# Substitutions in a nanobody against a CdiI immunity protein domain

The target is a CdiI immunity protein domain-containing protein from the Rhizobium/Agrobacterium group.

Target sequence: MKTIINDDFPSLSGLIAGCLHQDMDIEYETVPQALAGYARSTEPDEKQMLFDEMKNFLERHHNDLEGEFSRRYWFDFTPDIIGQTVPEFFDMLRTILNDPESYVRFEPNN

Starting nanobody, numbered sequentially along the chain: QVQLVESGGGLVQPGGSLRLSCVASGFTFSSDYYIISGWFRQAPGKEREGLSRISLNRDSSTSYSDSVKGRFTISRDNAKNTVYLQMNSLKPEDTAVYYCARAVYRRYGVGYIVYWGQGTQVTVSS

Modelled complex:
Amino acid sequence: MKTIINDDFPSLSGLIAGCLHQDMDIEYETVPQALAGYARSTEPDEKQMLFDEMKNFLERHHNDLEGEFSRRYWFDFTPDIIGQTVPEFFDMLRTILNDPESYVRFEPNN
Amino acid sequence: QVQLVESGGGLVQPGGSLRLSCVASGFTFSSDYYIISGWFRQAPGKEREGLSRISLNRDSSTSYSDSVKGRFTISRDNAKNTVYLQMNSLKPEDTAVYYCARAVYRRYGVGYIVYWGQGTQVTVSS
């Protein structure tokens, strides 16, 4: 499945494709758990690229955050799948990148 | 077994309209799953492109590609397990095989499955 949008957010795309897009992922039960796993193994420079990309995404697309996210990632992942908005997802991702064990705050029924 | 069947394709003149339907069978809605349906197309020699998507479990949030925004409208009727694509102001460039798809996600979980329809031909020619 392809889009015609240039990938201005390669680190975000890589996280979604490698961590959240899943044909068969039996390592993690929830999205916060998967993000924690990613955060534990991700280099500080890659984390910084993600922080910058999230900021740029919010600034460039503030008038249509949900639509723009959907057009880029289609079926791979969108925050509404877990009941979040794009800003809420980015806040969760930033929190977990800074402290992987904080993922427990975002678990369902927690 | 889950099946998606598209219908409503055919030959139409430029500026015309068509309404595609995608009927799902063997499928049961459940609060344990989040479901997104979408329409895609593929013209000869080109990559398959996404056109529109709609959530089936919530307030019907929708998204459109820039190439069809304002001309195409996605809608749903969950009671008939059907998703529609209303295509207006058709152009020769819209000629393609049109596919519906349905992605099924575990609610709050990781992992999903995508089901695809067989496709229906749309030809826009004078």

All structures and effects on binding described here come from computational prediction, not laboratory measurement.

1. Tryptophan in place of Tyr105, tyrosine in place of Gly109 and arginine in place of Tyr112, all in the binder's CDR3 loop, bring a predicted gain in complex formation. Trp105 still rests on target Phe75 and Ile81 but loses a hydrogen bond to the Phe75 backbone. Arg112 now bonds to that backbone and forms a salt bridge with target Asp76, while Tyr109 covers target Tyr28, Glu29 and Thr30, a stretch glycine only grazes. Both charge pairing and added surface may contribute, and this variant becomes the parent sequence.

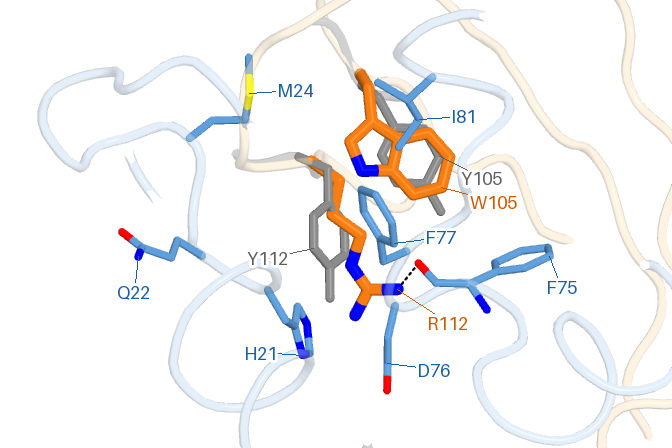
Arginine at 112 and tryptophan at 105 (old side chains gray, new orange) appear with target His21, Phe75, Asp76 and Ile81 (blue). Throughout, dashed lines are the polar contacts of just the one model drawn; the text follows the consensus of the predictions, so the two can differ.

2. Once isoleucine stands in place of Val114 in CDR3, the modelled interaction is about the same. Either side chain only brushes target Phe75, so the extra carbon apparently adds little. The parent sequence is retained.

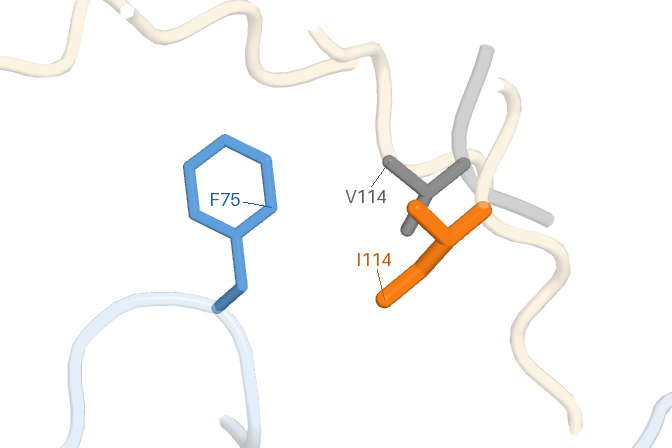
Isoleucine in place of Val114 is shown beside target Phe75.

3. When you put tyrosine in place of Arg53 in CDR2 and phenylalanine in place of Gly111 in CDR3, predicted affinity falls sharply. Arg53 hydrogen-bonds to target Thr78 and the Trp74 backbone, while Gly111 lies close to target Gln22 and its neighbours. The variant yields no reliable complex and is discarded. Lost bonds or crowding by the new rings could be responsible.

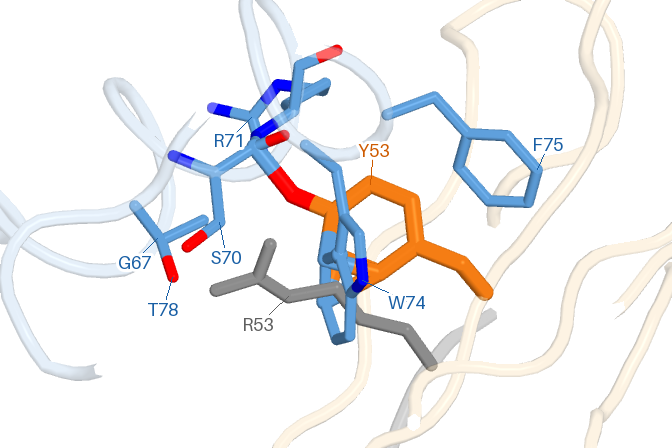
Tyrosine in place of Arg53 is shown with target Ser70, Trp74 and Thr78.

4. What isoleucine in place of Arg107 does to predicted binding is strengthen it. This CDR3 arginine only skims target Asp80, Ile81 and Gly83, and isoleucine skims Ile81 alone. Binder Tyr109 gains contact with target Glu27, but the contacts offer no clear explanation. Ile107 joins the parent sequence.

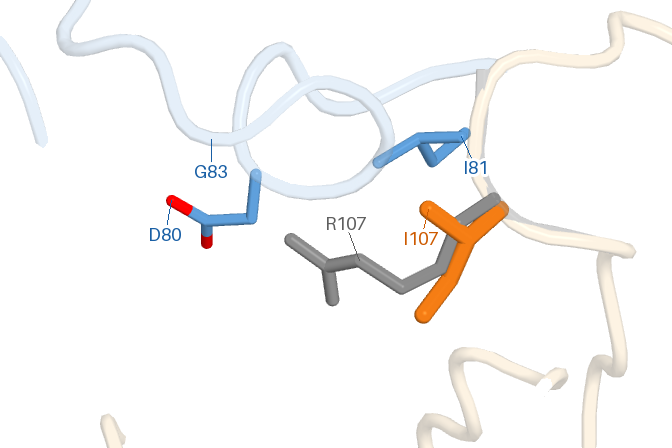
Isoleucine in place of Arg107 appears with target Asp80, Ile81 and Gly83.

5. Glycine in place of Arg112 brings a large predicted loss in complex formation. Arginine pairs with target Asp76 and hydrogen-bonds to His21 and the Phe75 backbone. Glycine has no side chain to do this, and no dependable complex emerges, suggesting that these polar contacts anchor CDR3. Arg112 stays.

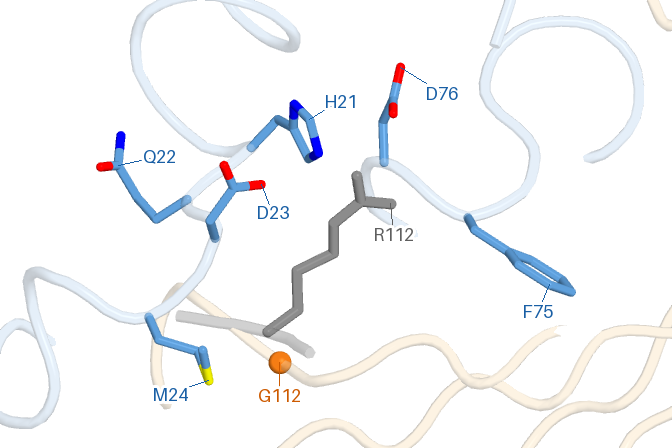
Glycine in place of Arg112 appears with target His21, Phe75 and Asp76.

6. Once the binder has tyrosine in place of Trp105, leucine in place of Tyr109 and tyrosine in place of Arg112, the modelled interaction is severely undermined. The binder cannot be placed with confidence. Losing the charge facing target Asp76 and the ring along target Glu27 to Thr30 may matter, as may the smaller ring at 105. None is kept.

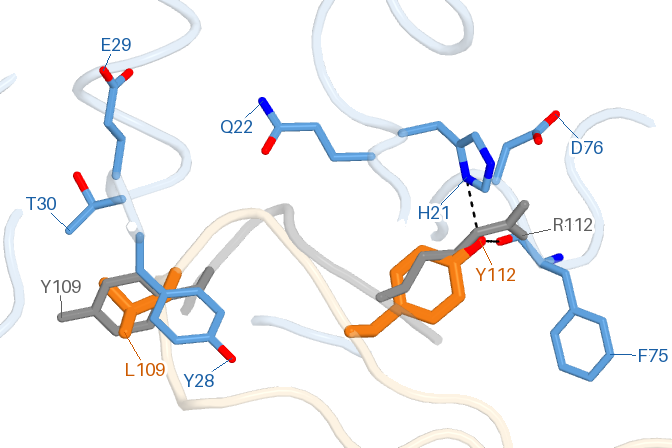
Tyrosine at 112 and leucine at 109 appear with target His21, Tyr28, Thr30 and Asp76.

7. When you put phenylalanine in place of Trp105, again with leucine in place of Tyr109 and tyrosine in place of Arg112, predicted affinity falls steeply. Phe105 still meets target Phe75 and Ile81, but Leu109 no longer reaches target Glu27 or Glu29. Tyr112 offers target Asp76 a hydrogen bond instead of a salt bridge, probably a poorer match for its negative charge. The parent sequence stands.

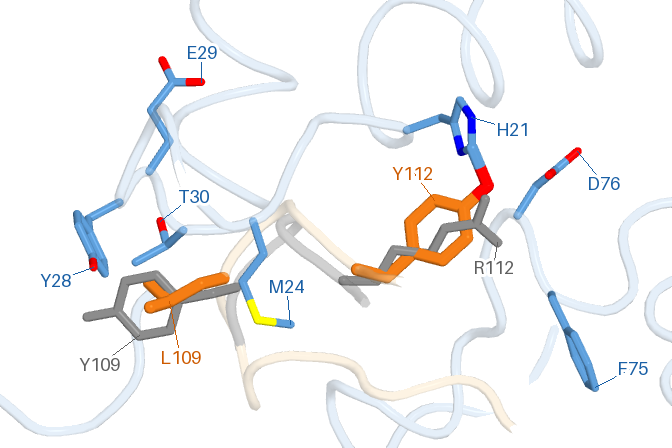
Tyrosine at 112 and leucine at 109 are shown with target Met24, Tyr28, Phe75 and Asp76.

8. What tyrosine in place of Val110 does to predicted binding is weaken it greatly. This CDR3 valine nestles against target Leu20, Gln22 and Val31, while its backbone bonds to that of target Glu29. The variant gives no trustworthy complex, plausibly because the ring is too bulky for this spot. Val110 stays.

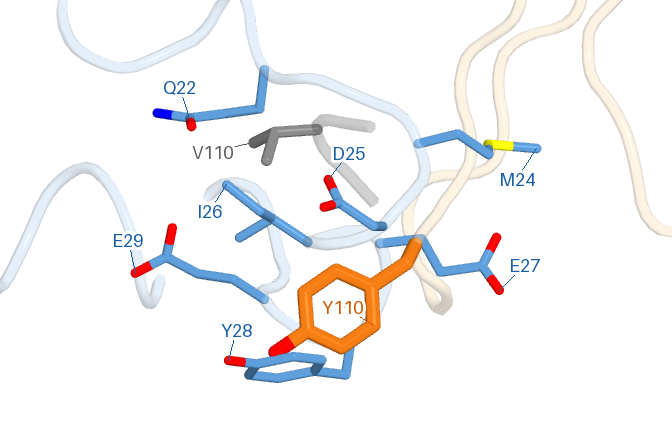
Tyrosine in place of Val110, overlaid on the parent's pose, appears with target Gln22, Met24 and Glu29.

9. Lysine in place of Arg53, arginine in place of Tyr108 and proline in place of Val110 bring a large computed loss in complex formation. No reliable arrangement is found. Proline lacks an amide hydrogen and may disturb backbone pairing with target Glu29, while arginine removes the CDR3 ring lying against target Ile82 and Pro108. Lysine may also miss the bond to target Trp74. All are discarded.

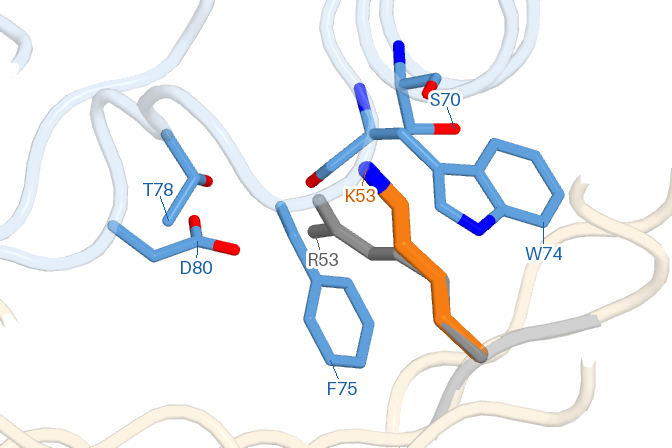
Lysine in place of Arg53, overlaid on the parent's pose, appears with target Ser70, Trp74 and Asp80.

10. Once the binder carries isoleucine in place of Tyr34, valine in place of Trp105 and methionine in place of Ile113, the modelled interaction is much weaker. Tyr34 in CDR1 hydrogen-bonds to target Asp80 and, like Trp105, leans on target Ile81. Ile113 in CDR3 contacts target Met24. Removing both rings may strip away hydrophobic cover, although the variant's placement is too uncertain to confirm this. The parent sequence is unchanged.

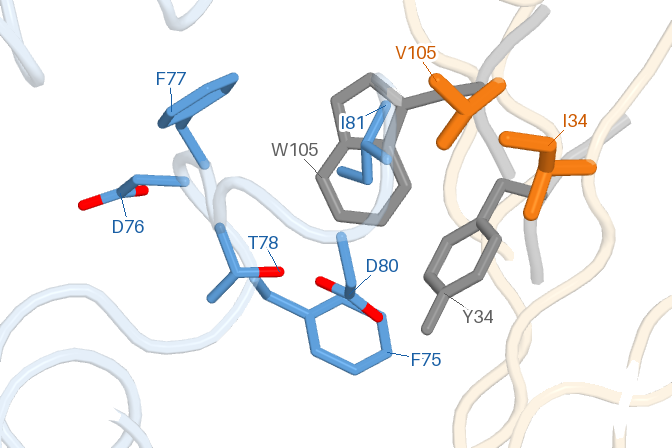
Isoleucine at 34 and valine at 105 appear with target Phe75, Asp80 and Ile81.

11. When you put leucine in place of Ile36 in CDR1 and isoleucine in place of Val114, predicted affinity rises. Leu36 keeps the contact with target Phe75, which Ile114 only grazes. Nearby, binder Phe40 gains target Met1 and binder Arg53 gains Phe75, while binder Ala101 loses it. Since Ile114 alone makes little difference in variant 2, leucine's shape may improve the fit, though it is never tried alone. Both enter the parent sequence.

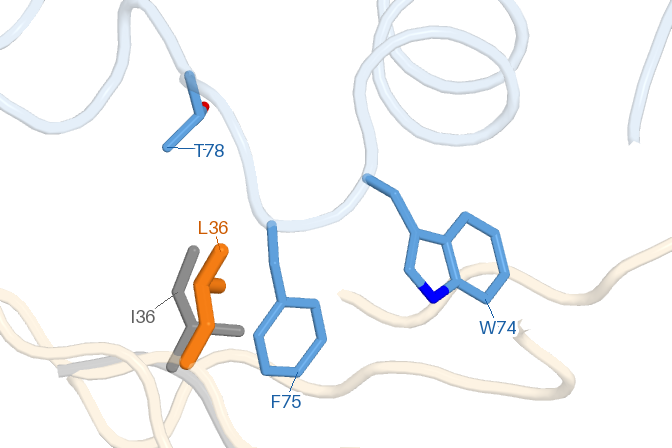
Leucine in place of Ile36 is shown with target Trp74, Phe75 and Thr78.

12. What glutamate in place of Gly38, glutamine in place of Arg106 and isoleucine in place of Tyr108 do to predicted binding is weaken it severely. Gly38 in CDR1 borders target Phe75, where a charge may be costly to bury, and Arg106 in CDR3 merely skims target Ile81. Isoleucine may also cover target Ile82 and Pro108 less well than tyrosine. Without a credible complex the cause stays open, and the variant is dropped.

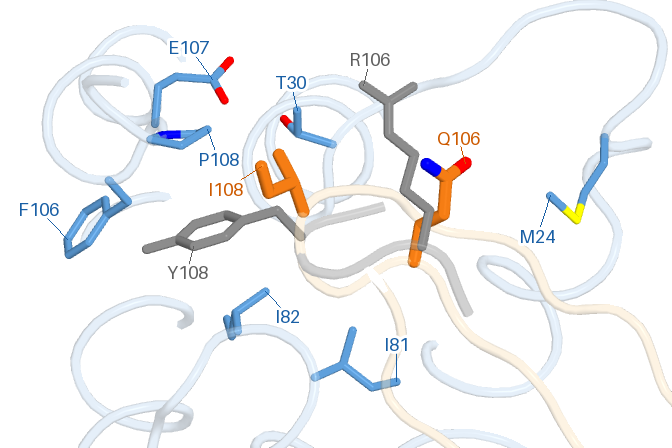
Isoleucine at 108 and glutamine at 106, overlaid on the parent's pose, appear with target Ile81, Ile82 and Pro108.

13. Valine in place of Trp105, now alone, brings a large predicted loss in complex formation. Tryptophan spans target Phe75 and Ile81, whereas valine reaches only Ile81. Binder Tyr34, Phe40 and Arg53 lose contacts too. A broad ring therefore seems necessary to bridge this hydrophobic patch, and Trp105 stays.

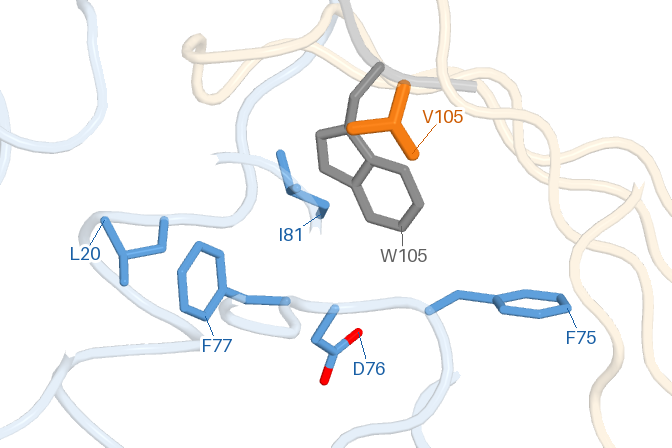
Valine in place of Trp105 is shown with target Phe75 and Ile81.

14. Once isoleucine stands in place of Arg53 and glycine in place of Tyr109, the modelled interaction is badly undermined. Ile53 still touches target Trp74 and Phe75 but loses Ser70 and the hydrogen bond to the Trp74 backbone. Gly109 gives up the packing along target Tyr28 to Thr30, and binder Val110 loses its backbone bond to target Glu29. Either substitution could explain the decline, and neither is kept.

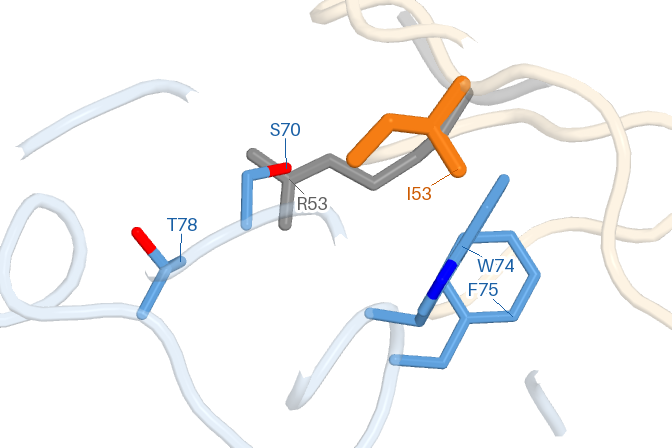
Isoleucine in place of Arg53 appears with target Ser70, Trp74 and Phe75.

15. When you put isoleucine in place of Leu56, phenylalanine in place of Trp105 and tyrosine in place of Arg112, expected affinity drops sharply. Position 56 in CDR2 has no consistent target contact, and Phe105 keeps tryptophan's partners. Tyr112 touches target His21, Phe75 and Asp76 but cannot form the salt bridge. As in variant 7, the lost charge is a likely cause, though the smaller ring at 105 may contribute. The parent sequence is retained.

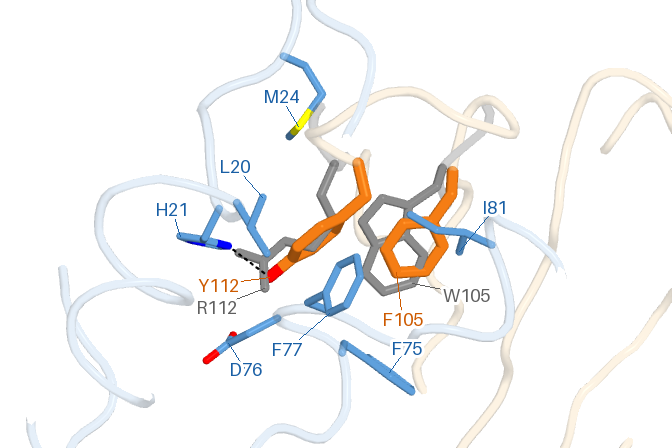
Tyrosine at 112 and phenylalanine at 105 appear with target His21, Phe75, Asp76 and Ile81.

16. What glycine in place of both Tyr108 and Tyr109 does to predicted binding is weaken it greatly. Gly108 keeps a backbone bond to target Val31 but loses the one to Ile81, along with the packing against Ile82 and Pro108. Gly109 only grazes the target. Lost aromatic surface and a more flexible loop may both count, and the variant is discarded.

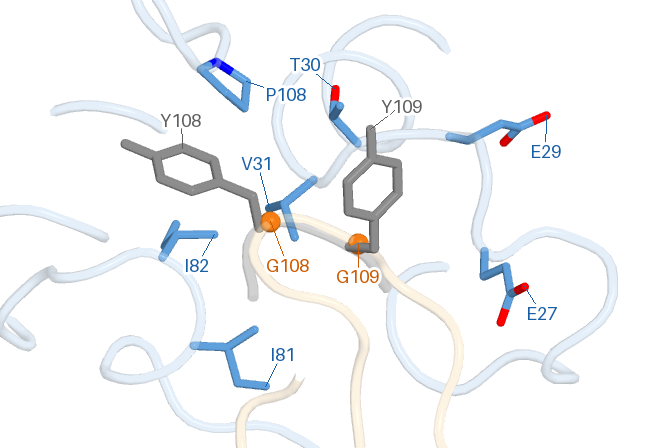
Glycines at 108 and 109 appear with target Glu29, Thr30, Ile82 and Pro108.

The best design is variant 11, which carries Leu36, Trp105, Ile107, Tyr109, Arg112 and Ile114. It is predicted to bind far better than the starting nanobody, with moderate confidence in the modelled interface.

Final sequence: QVQLVESGGGLVQPGGSLRLSCVASGFTFSSDYYILSGWFRQAPGKEREGLSRISLNRDSSTSYSDSVKGRFTISRDNAKNTVYLQMNSLKPEDTAVYYCARAVWRIYYVGRIIYWGQGTQVTVSS

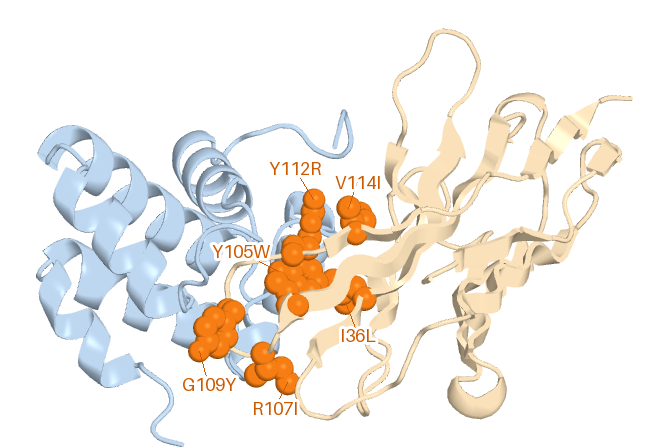
The final complex shows the target in pale blue and the binder in pale orange, with side chains that differ from the start as orange spheres.

The predictions favor a binder that covers target Phe75 and Ile81 with hydrophobic side chains and secures that cover with polar contacts. Single substitutions give the clearest guidance: a broad aromatic ring at binder position 105, arginine at 112 to pair with target Asp76, compact valine at 110, and isoleucine over arginine at 107.

Combined substitutions suggest, less firmly, leucine at binder position 36 against target Phe75, tyrosine at 34 to bond with target Asp80, and arginine at 53 to reach the target Trp74 backbone. They also favor tyrosine at 108 over target Ile82 and Pro108, and at 109 along target Tyr28 to Thr30. The predictions disfavor shrinking these aromatic side chains, removing the charge at 112, or crowding position 110 with a large ring.